# Fitting a Minibinder to ParE

How does a small helical protein grip a surface where aromatic rings, charged side chains and exposed backbone lie side by side? Covering a greasy patch pays, but any polar group stripped of its water needs a new partner. That was the problem posed by this site on ParE, a plasmid stabilization protein from Alphaproteobacteria.

The target sequence: MRRRLSASAQRDIAETLDWSDAGFGPDARQRYERLIERGLLTITAPRDPVGTRRFEARPGVALFHLRHCRGSGGLIVRNPRHLLVYRRPEADLVFVLRLLHDAMDIGARIDEAV

The starting binder, 73 residues long: SEFFKQVASYLREKLGIDDEGDILGLVSFIKQSGMTPEQFKETVEKFMKDPEKAKKLSDPDALAELLREALKQ

This is the structural model for those sequences.
Amino acid sequence: MRRRLSASAQRDIAETLDWSDAGFGPDARQRYERLIERGLLTITAPRDPVGTRRFEARPGVALFHLRHCRGSGGLIVRNPRHLLVYRRPEADLVFVLRLLHDAMDIGARIDEAV
Amino acid sequence: SEFFKQVASYLREKLGIDDEGDILGLVSFIKQSGMTPEQFKETVEKFMKDPEKAKKLSDPDALAELLREALKQ
Repeated sequence: MRRRLSASAQRDIAETLDWSDAGFGPDARQRYERLIERGLLTITAPRDPVGTRRFEARPGVALFHLRHCRGSGGLIVRNPRHLLVYRRPEADLVFVLRLLHDAMDIGARIDEAV
Repeated sequence: SEFFKQVASYLREKLGIDDEGDILGLVSFIKQSGMTPEQFKETVEKFMKDPEKAKKLSDPDALAELLREALKQ
């Protein structure tokens, strides 16, 4: 199972982690980074994971909210508000389009590289 | 980043939103919407003048929805 990130998705992730570090320190950045990594691992699978929603305005686009990747215990992000926007252009490829806030107009922000 | 500092400080100090996830999400939303920190603050000031909206400003979900609706105009 392969995974690729769009340029916009890479910038979204980098920017979010920089903000976490700046606002809450390196331990907080590490926790948010692990949350995003769990999300990326979870969607990099043959089928959409539990909690995935289809984005009906764009066939083939799926939304996976990072709330589904919270662990338990005191070292987690308590209230994640970001979702991964992705596609499966091939049976063995997950292509990540964006990391967006769950209230955003998703259709206006999609960046497709395929 | 000056954008993050201005928006995050306003969220915490003016609106009482201080959860890490809520702040990161809202800053992300505001940046990705194309608003400057000044435009964000002005928009929230308008919400404060409407009693129904003013009640909602400390709720991150409601604030995001209000901002999304304002951006359609």

Every structure and binding effect I describe was computed, not measured. The binder met ParE mainly through its second helix, with help from the first and fifth. Each design added mutations to the best sequence so far, which I call the template.

## Along the second helix

Applied to the starting binder, E20V was predicted to be roughly neutral, and the template stayed. Binder Glu20 had hydrogen-bonded to target Ser20 and rested against Phe24. Valine kept only the ring contact, suggesting that the hydrogen bond was worth little.

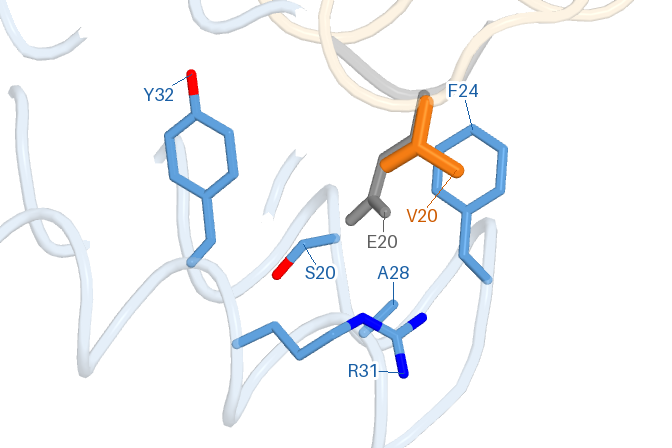
E20V near target Ser20 and Phe24, with the old side chain in gray, the new in orange and target residues in blue. Each close-up shows one of several predicted models, with close polar atoms joined by dashes; the description keeps to bonds found in a majority of the models.

With S28G in place, the modelled binder engaged ParE better, and this became the template. Binder Ser28 had hydrogen-bonded to target His82, whereas glycine merely grazed Trp19 and Met104. Elsewhere, some contacts went, while binder Arg12 gained a hydrogen bond to the target's Gly23 backbone and binder Asp19 one to Asn79. The binder may have resettled, since the local contacts alone did not explain the gain.

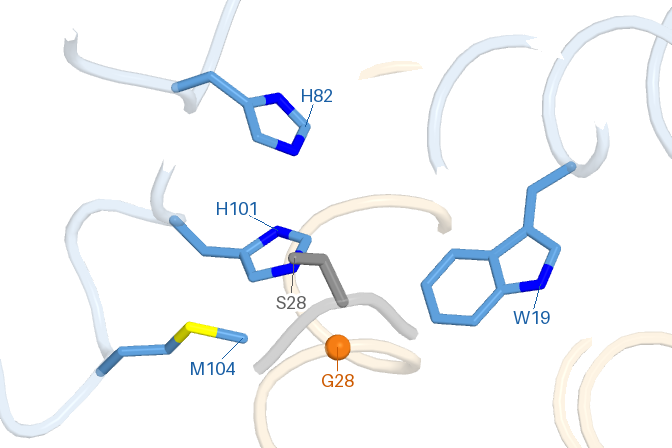
S28G near target Trp19, His82 and Met104.

In a word, the prediction for G21D was better, and it was carried forward. Binder Gly21 had only brushed a target loop. Aspartate nestled against Asn79 in that loop and hydrogen-bonded to the backbone of Arg78 and Asn79. A carboxylate readily accepts bonds from backbone NH groups, which plausibly accounted for the benefit.

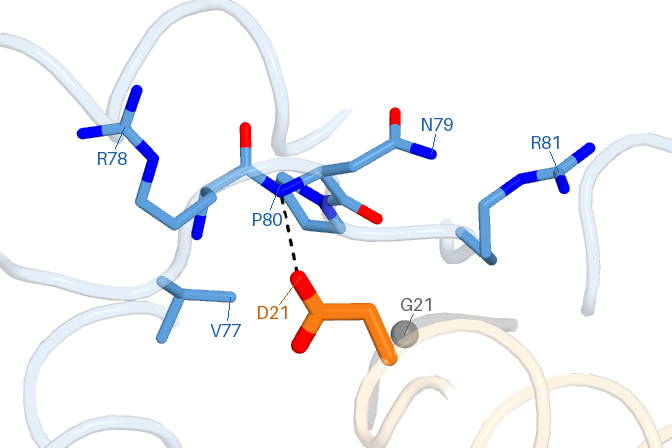
G21D beside target Arg78 and Asn79.

## Around the target's tryptophan

F4Y/D21G/E65R was predicted to be highly detrimental and was discarded. No reliable bound structure emerged. In the template, binder Phe4, on the first helix, had lain against target Trp19, Gly23 and Phe24, while binder Glu65, on the fifth, had no lasting partner. Removing the loop-binding aspartate probably hurt, but I could not apportion the damage.

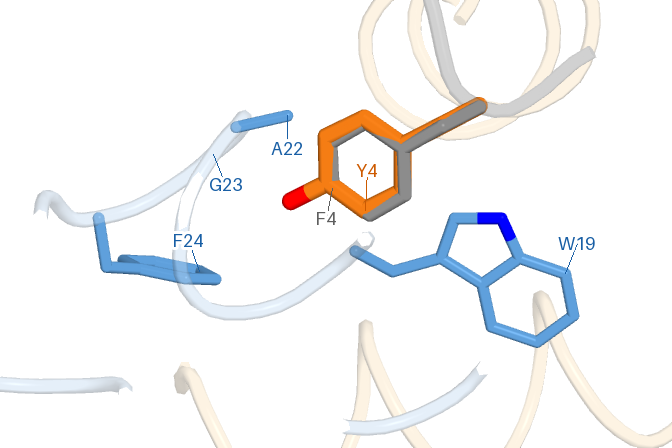
F4Y near target Trp19, Gly23 and Phe24.

With V27A, ParE was engaged about as well in the model, so the template stood. Like valine, the binder's alanine touched target Trp19, and binder Phe3 now reached that ring too. The extra methyl groups of valine seemed dispensable.

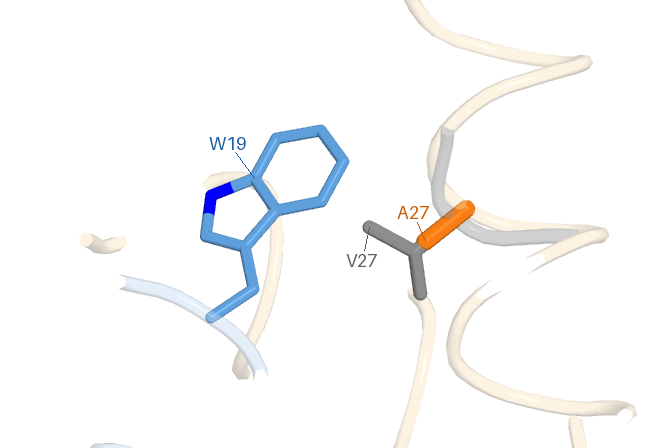
V27A beside target Trp19.

If I had to sum up the prediction for K31R/S33A/K72A, it would be better, and all three entered the template. On the second helix, binder Arg31 preserved lysine's salt bridge to target Glu15 and its contact with Trp19. Binder Ala33 skimmed the target as serine had, and Ala72, on the fifth helix, lost a faint contact with target Asp105. Meanwhile, binder Gln32 exchanged a hydrogen bond to target Asp12 for one to the His101 backbone and settled against Leu100. That shift may have helped, though no single mutation could be credited.

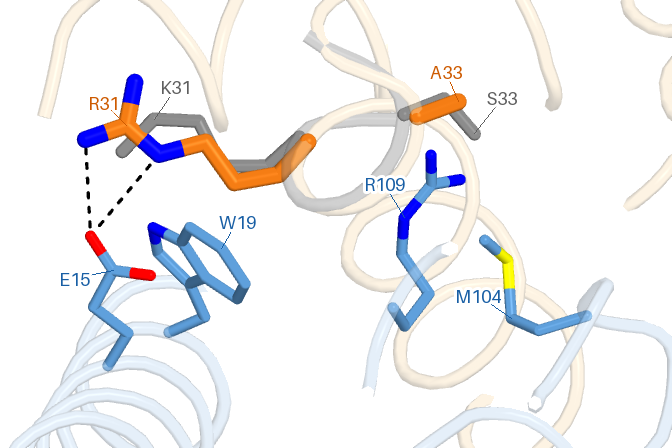
K31R/S33A with target Glu15, Trp19, Met104 and Arg109.

Applied to this new template, V27A was again predicted to be neutral and was left out. The contact with target Trp19 survived. Binder Arg31 gained packing against target Glu15, while binder Gln32 lost its bond to His101.

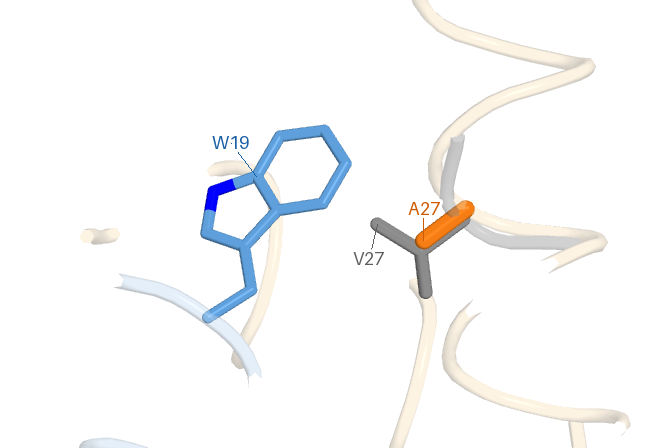
V27A next to target Trp19.

With G28T in place, modelled binding about matched the template's, and glycine stayed. Where the binder had scarcely reached target Trp19, threonine fitted against Thr16, Trp19 and His82 and hydrogen-bonded to the histidine. A salt bridge from binder Asp22 to target Arg81 disappeared, perhaps offsetting those additions.

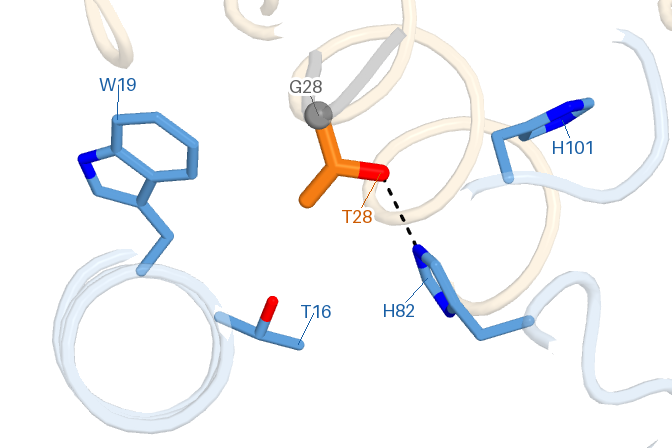
G28T among target Thr16, Trp19 and His82.

The computed verdict on D21N/G28R/A33E was far worse, and it was dropped. There was no dependable complex to inspect. Arginine may have been too bulky for the space between the binder's helix and target Trp19. However, the design also neutralized binder Asp21 and placed an acid near target Met104, so the cause stayed open.

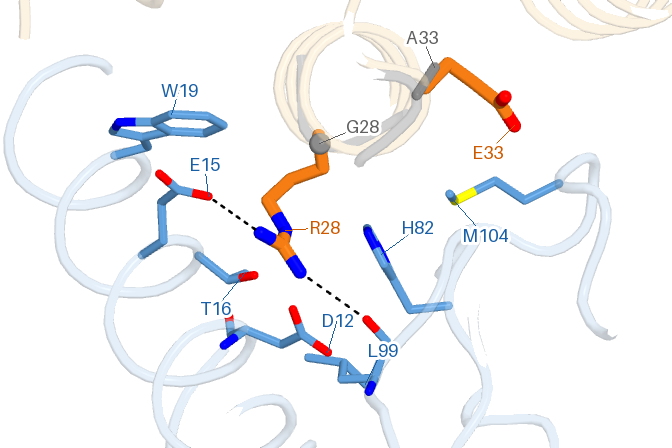
G28R/A33E with target Trp19, His82 and Met104.

## At the edge of the target's strand

Q32F/D61E/R68K was predicted to harm binding severely and was not kept. It too lacked a trustworthy bound arrangement. Binder Gln32 had hydrogen-bonded to the backbone of target Leu99 and His101, which a phenyl ring cannot do. On the fifth helix, binder Asp61 had paired with target Arg81, and binder Arg68 had bonded to the Ala103 backbone. Both replacements there kept the charge but changed the reach, so any of the three mutations could have contributed.

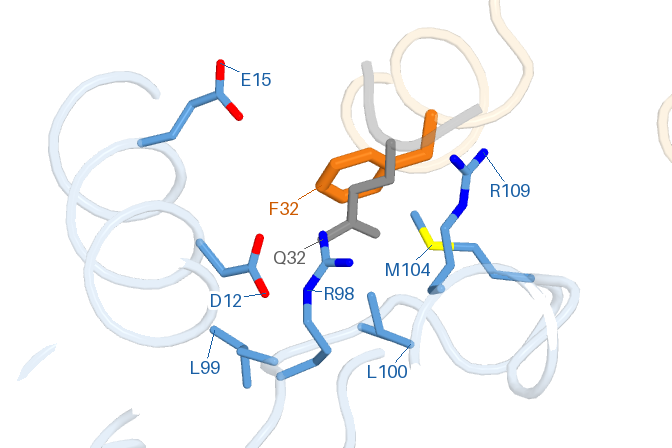
Q32F near target Leu99, Leu100 and Met104.

With Q32S alone, the target was engaged far worse in the model, and glutamine stayed. The binder's serine still touched target Met104, and its main chain still bonded to Arg109, but the bonds to Leu99 and His101 and the packing against Leu100 vanished. Serine was polar, yet apparently too short to reach the strand.

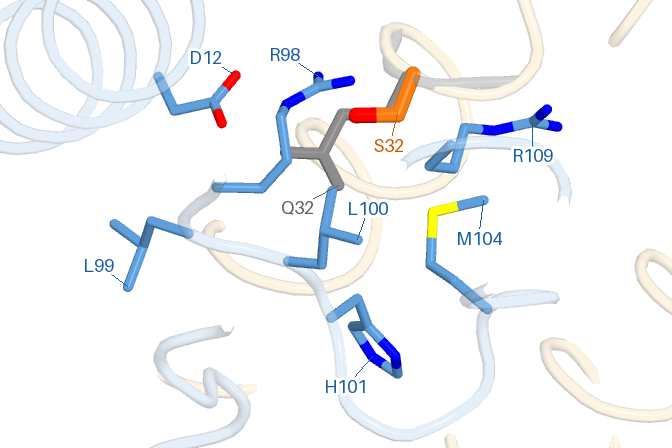
Q32S near target Leu99, His101 and Met104.

Put briefly, S1M/D21G/Q32D was computed to be far worse and was set aside. At the binder's N-terminus, methionine replaced a hydrogen bond to target Trp19 with packing against Asp18, Trp19 and Ala22. Binder Gly21 surrendered the bonds to the target loop, and binder Asp32 lay against target Met104 and Arg109 without bonding to the strand. Losing both backbone attachments probably outweighed the new contacts.

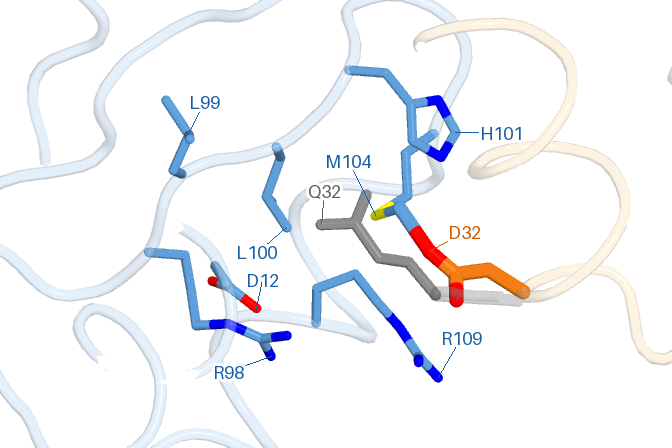
Q32D near target Leu99, Met104 and Arg109.

Applied to the same template, Q32L was predicted to be strongly detrimental and was rejected. Of the binder glutamine's partners, leucine retained only target Met104. It offered similar bulk without hydrogen-bonding groups. Taken with serine, this suggested that the strand called for both glutamine's length and its amide, which can donate and accept.

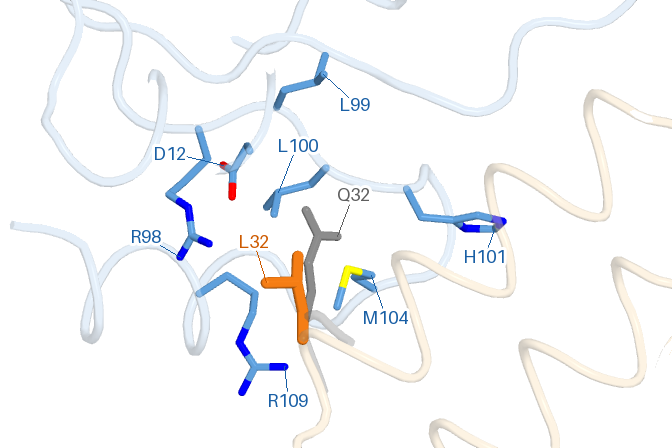
Q32L near target Leu99, His101 and Met104.

## The middle of the interface

With G28T/I30V/F47L in place, ParE was engaged better in the prediction, and this became the template. Binder Thr28 again met target Thr16, Trp19 and His82, bonding to the histidine, and binder Arg31 added packing against Glu15. Binder positions 30 and 47, on the second and third helices, had no sustained target contact before or after. Because G28T alone had been neutral, one or both smaller side chains presumably mattered, perhaps by adjusting the binder's own packing.

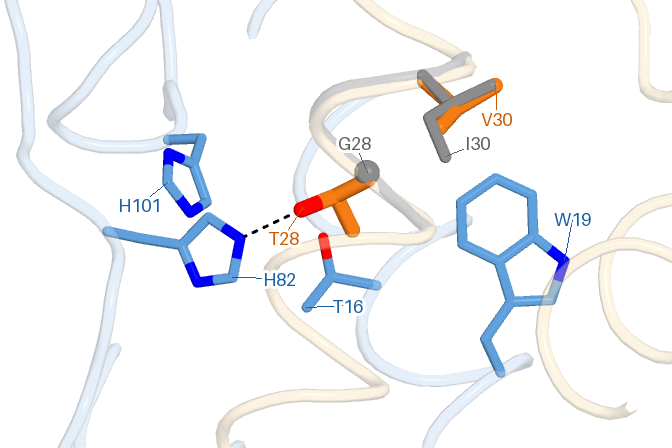
G28T/I30V with target Thr16, Trp19 and His82.

My summary of the prediction for L24N would be much worse, and leucine remained. Binder Leu24 had sat among target Thr16, Trp19, Ser20 and Tyr32, which asparagine hardly reached. Binder Ser1, Phe4 and Thr28 also lost contacts. A polar amide seemed a poor substitute for hydrocarbon in this partly aromatic hollow.

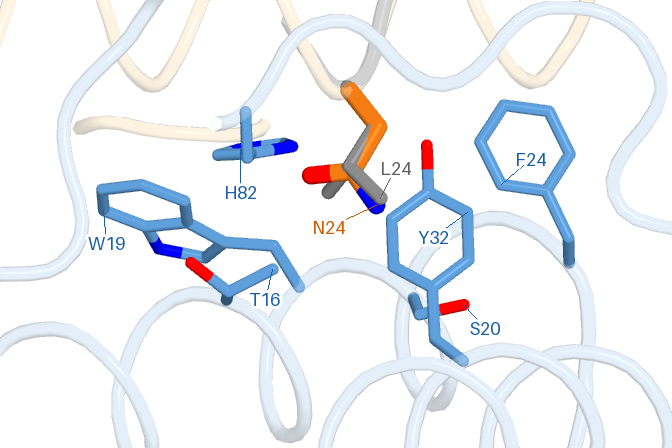
L24N among target Thr16, Trp19, Ser20 and Tyr32.

## The charged flanks

D21S was predicted to be detrimental to binding, so aspartate stayed. The binder's serine still leaned on target Asn79 but made neither backbone hydrogen bond. This supported the idea that those bonds were aspartate's real contribution.

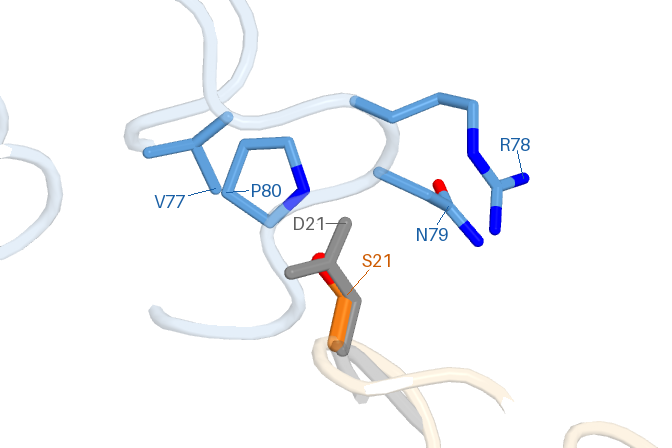
D21S beside target Arg78 and Asn79.

With D18T, the target was expected to be engaged about as well as before, and the template was unchanged. Neither residue at this binder loop position held a contact with ParE, which fitted the outcome.

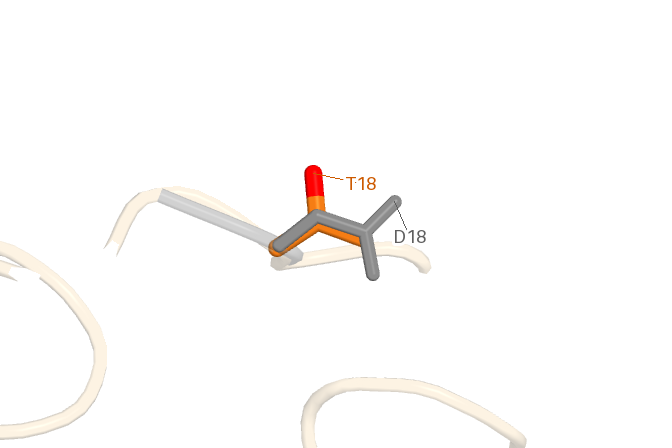
D18T, with no target residue near enough to draw.

In a word, the prediction for R31E was neutral, and arginine was retained. The binder's salt bridge with target Glu15 gave way to two neighboring negative charges, while packing against Trp19 persisted. The charge pairing evidently counted for little, possibly because water screened it.

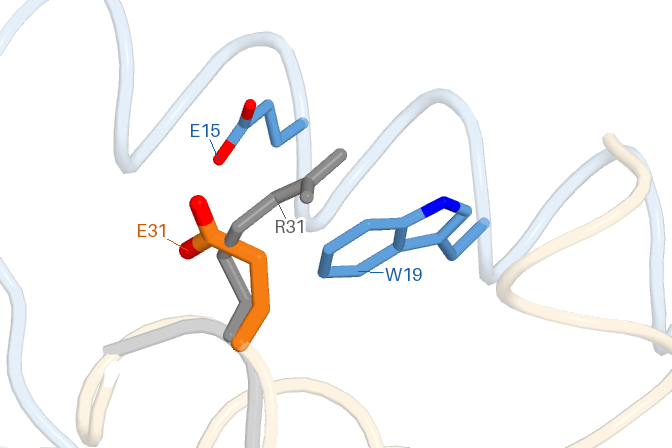
R31E beside target Glu15 and Trp19.

## The whole interface

The best design carried G21D/S28T/I30V/K31R/S33A/F47L/K72A. It was predicted to bind far better than the starting binder, with a confidently modelled interface.

Its sequence: SEFFKQVASYLREKLGIDDEDDILGLVTFVRQAGMTPEQFKETVEKLMKDPEKAKKLSDPDALAELLREALAQ

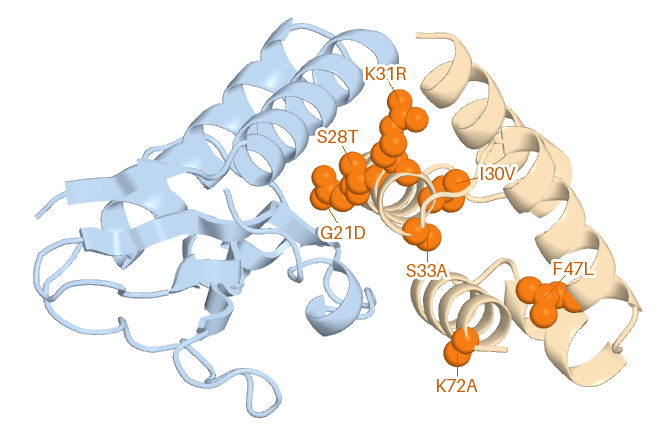
The final complex, with the target in pale blue, the binder in pale orange and side chains that differ from the start as orange spheres.

So what did ParE want? The predictions favored a hydrophobic center between two polar attachments to the target's backbone. On the binder, that meant Leu24 against target Trp19 and Tyr32, Asp21 bonding to the loop at Arg78 and Asn79, and Gln32 reaching the strand at Leu99 and His101. Binder Phe4 and Phe29 added aromatic packing, though neither was tested alone.

At binder position 28, the predictions favored glycine or threonine, with threonine doing best alongside Val30 and Leu47. They tolerated the single mutations tried at binder positions 18, 20, 27 and 31, even a charge reversal. What they argued against was putting a polar residue in place of Leu24, trimming Asp21, or giving up the long amide side chain of Gln32.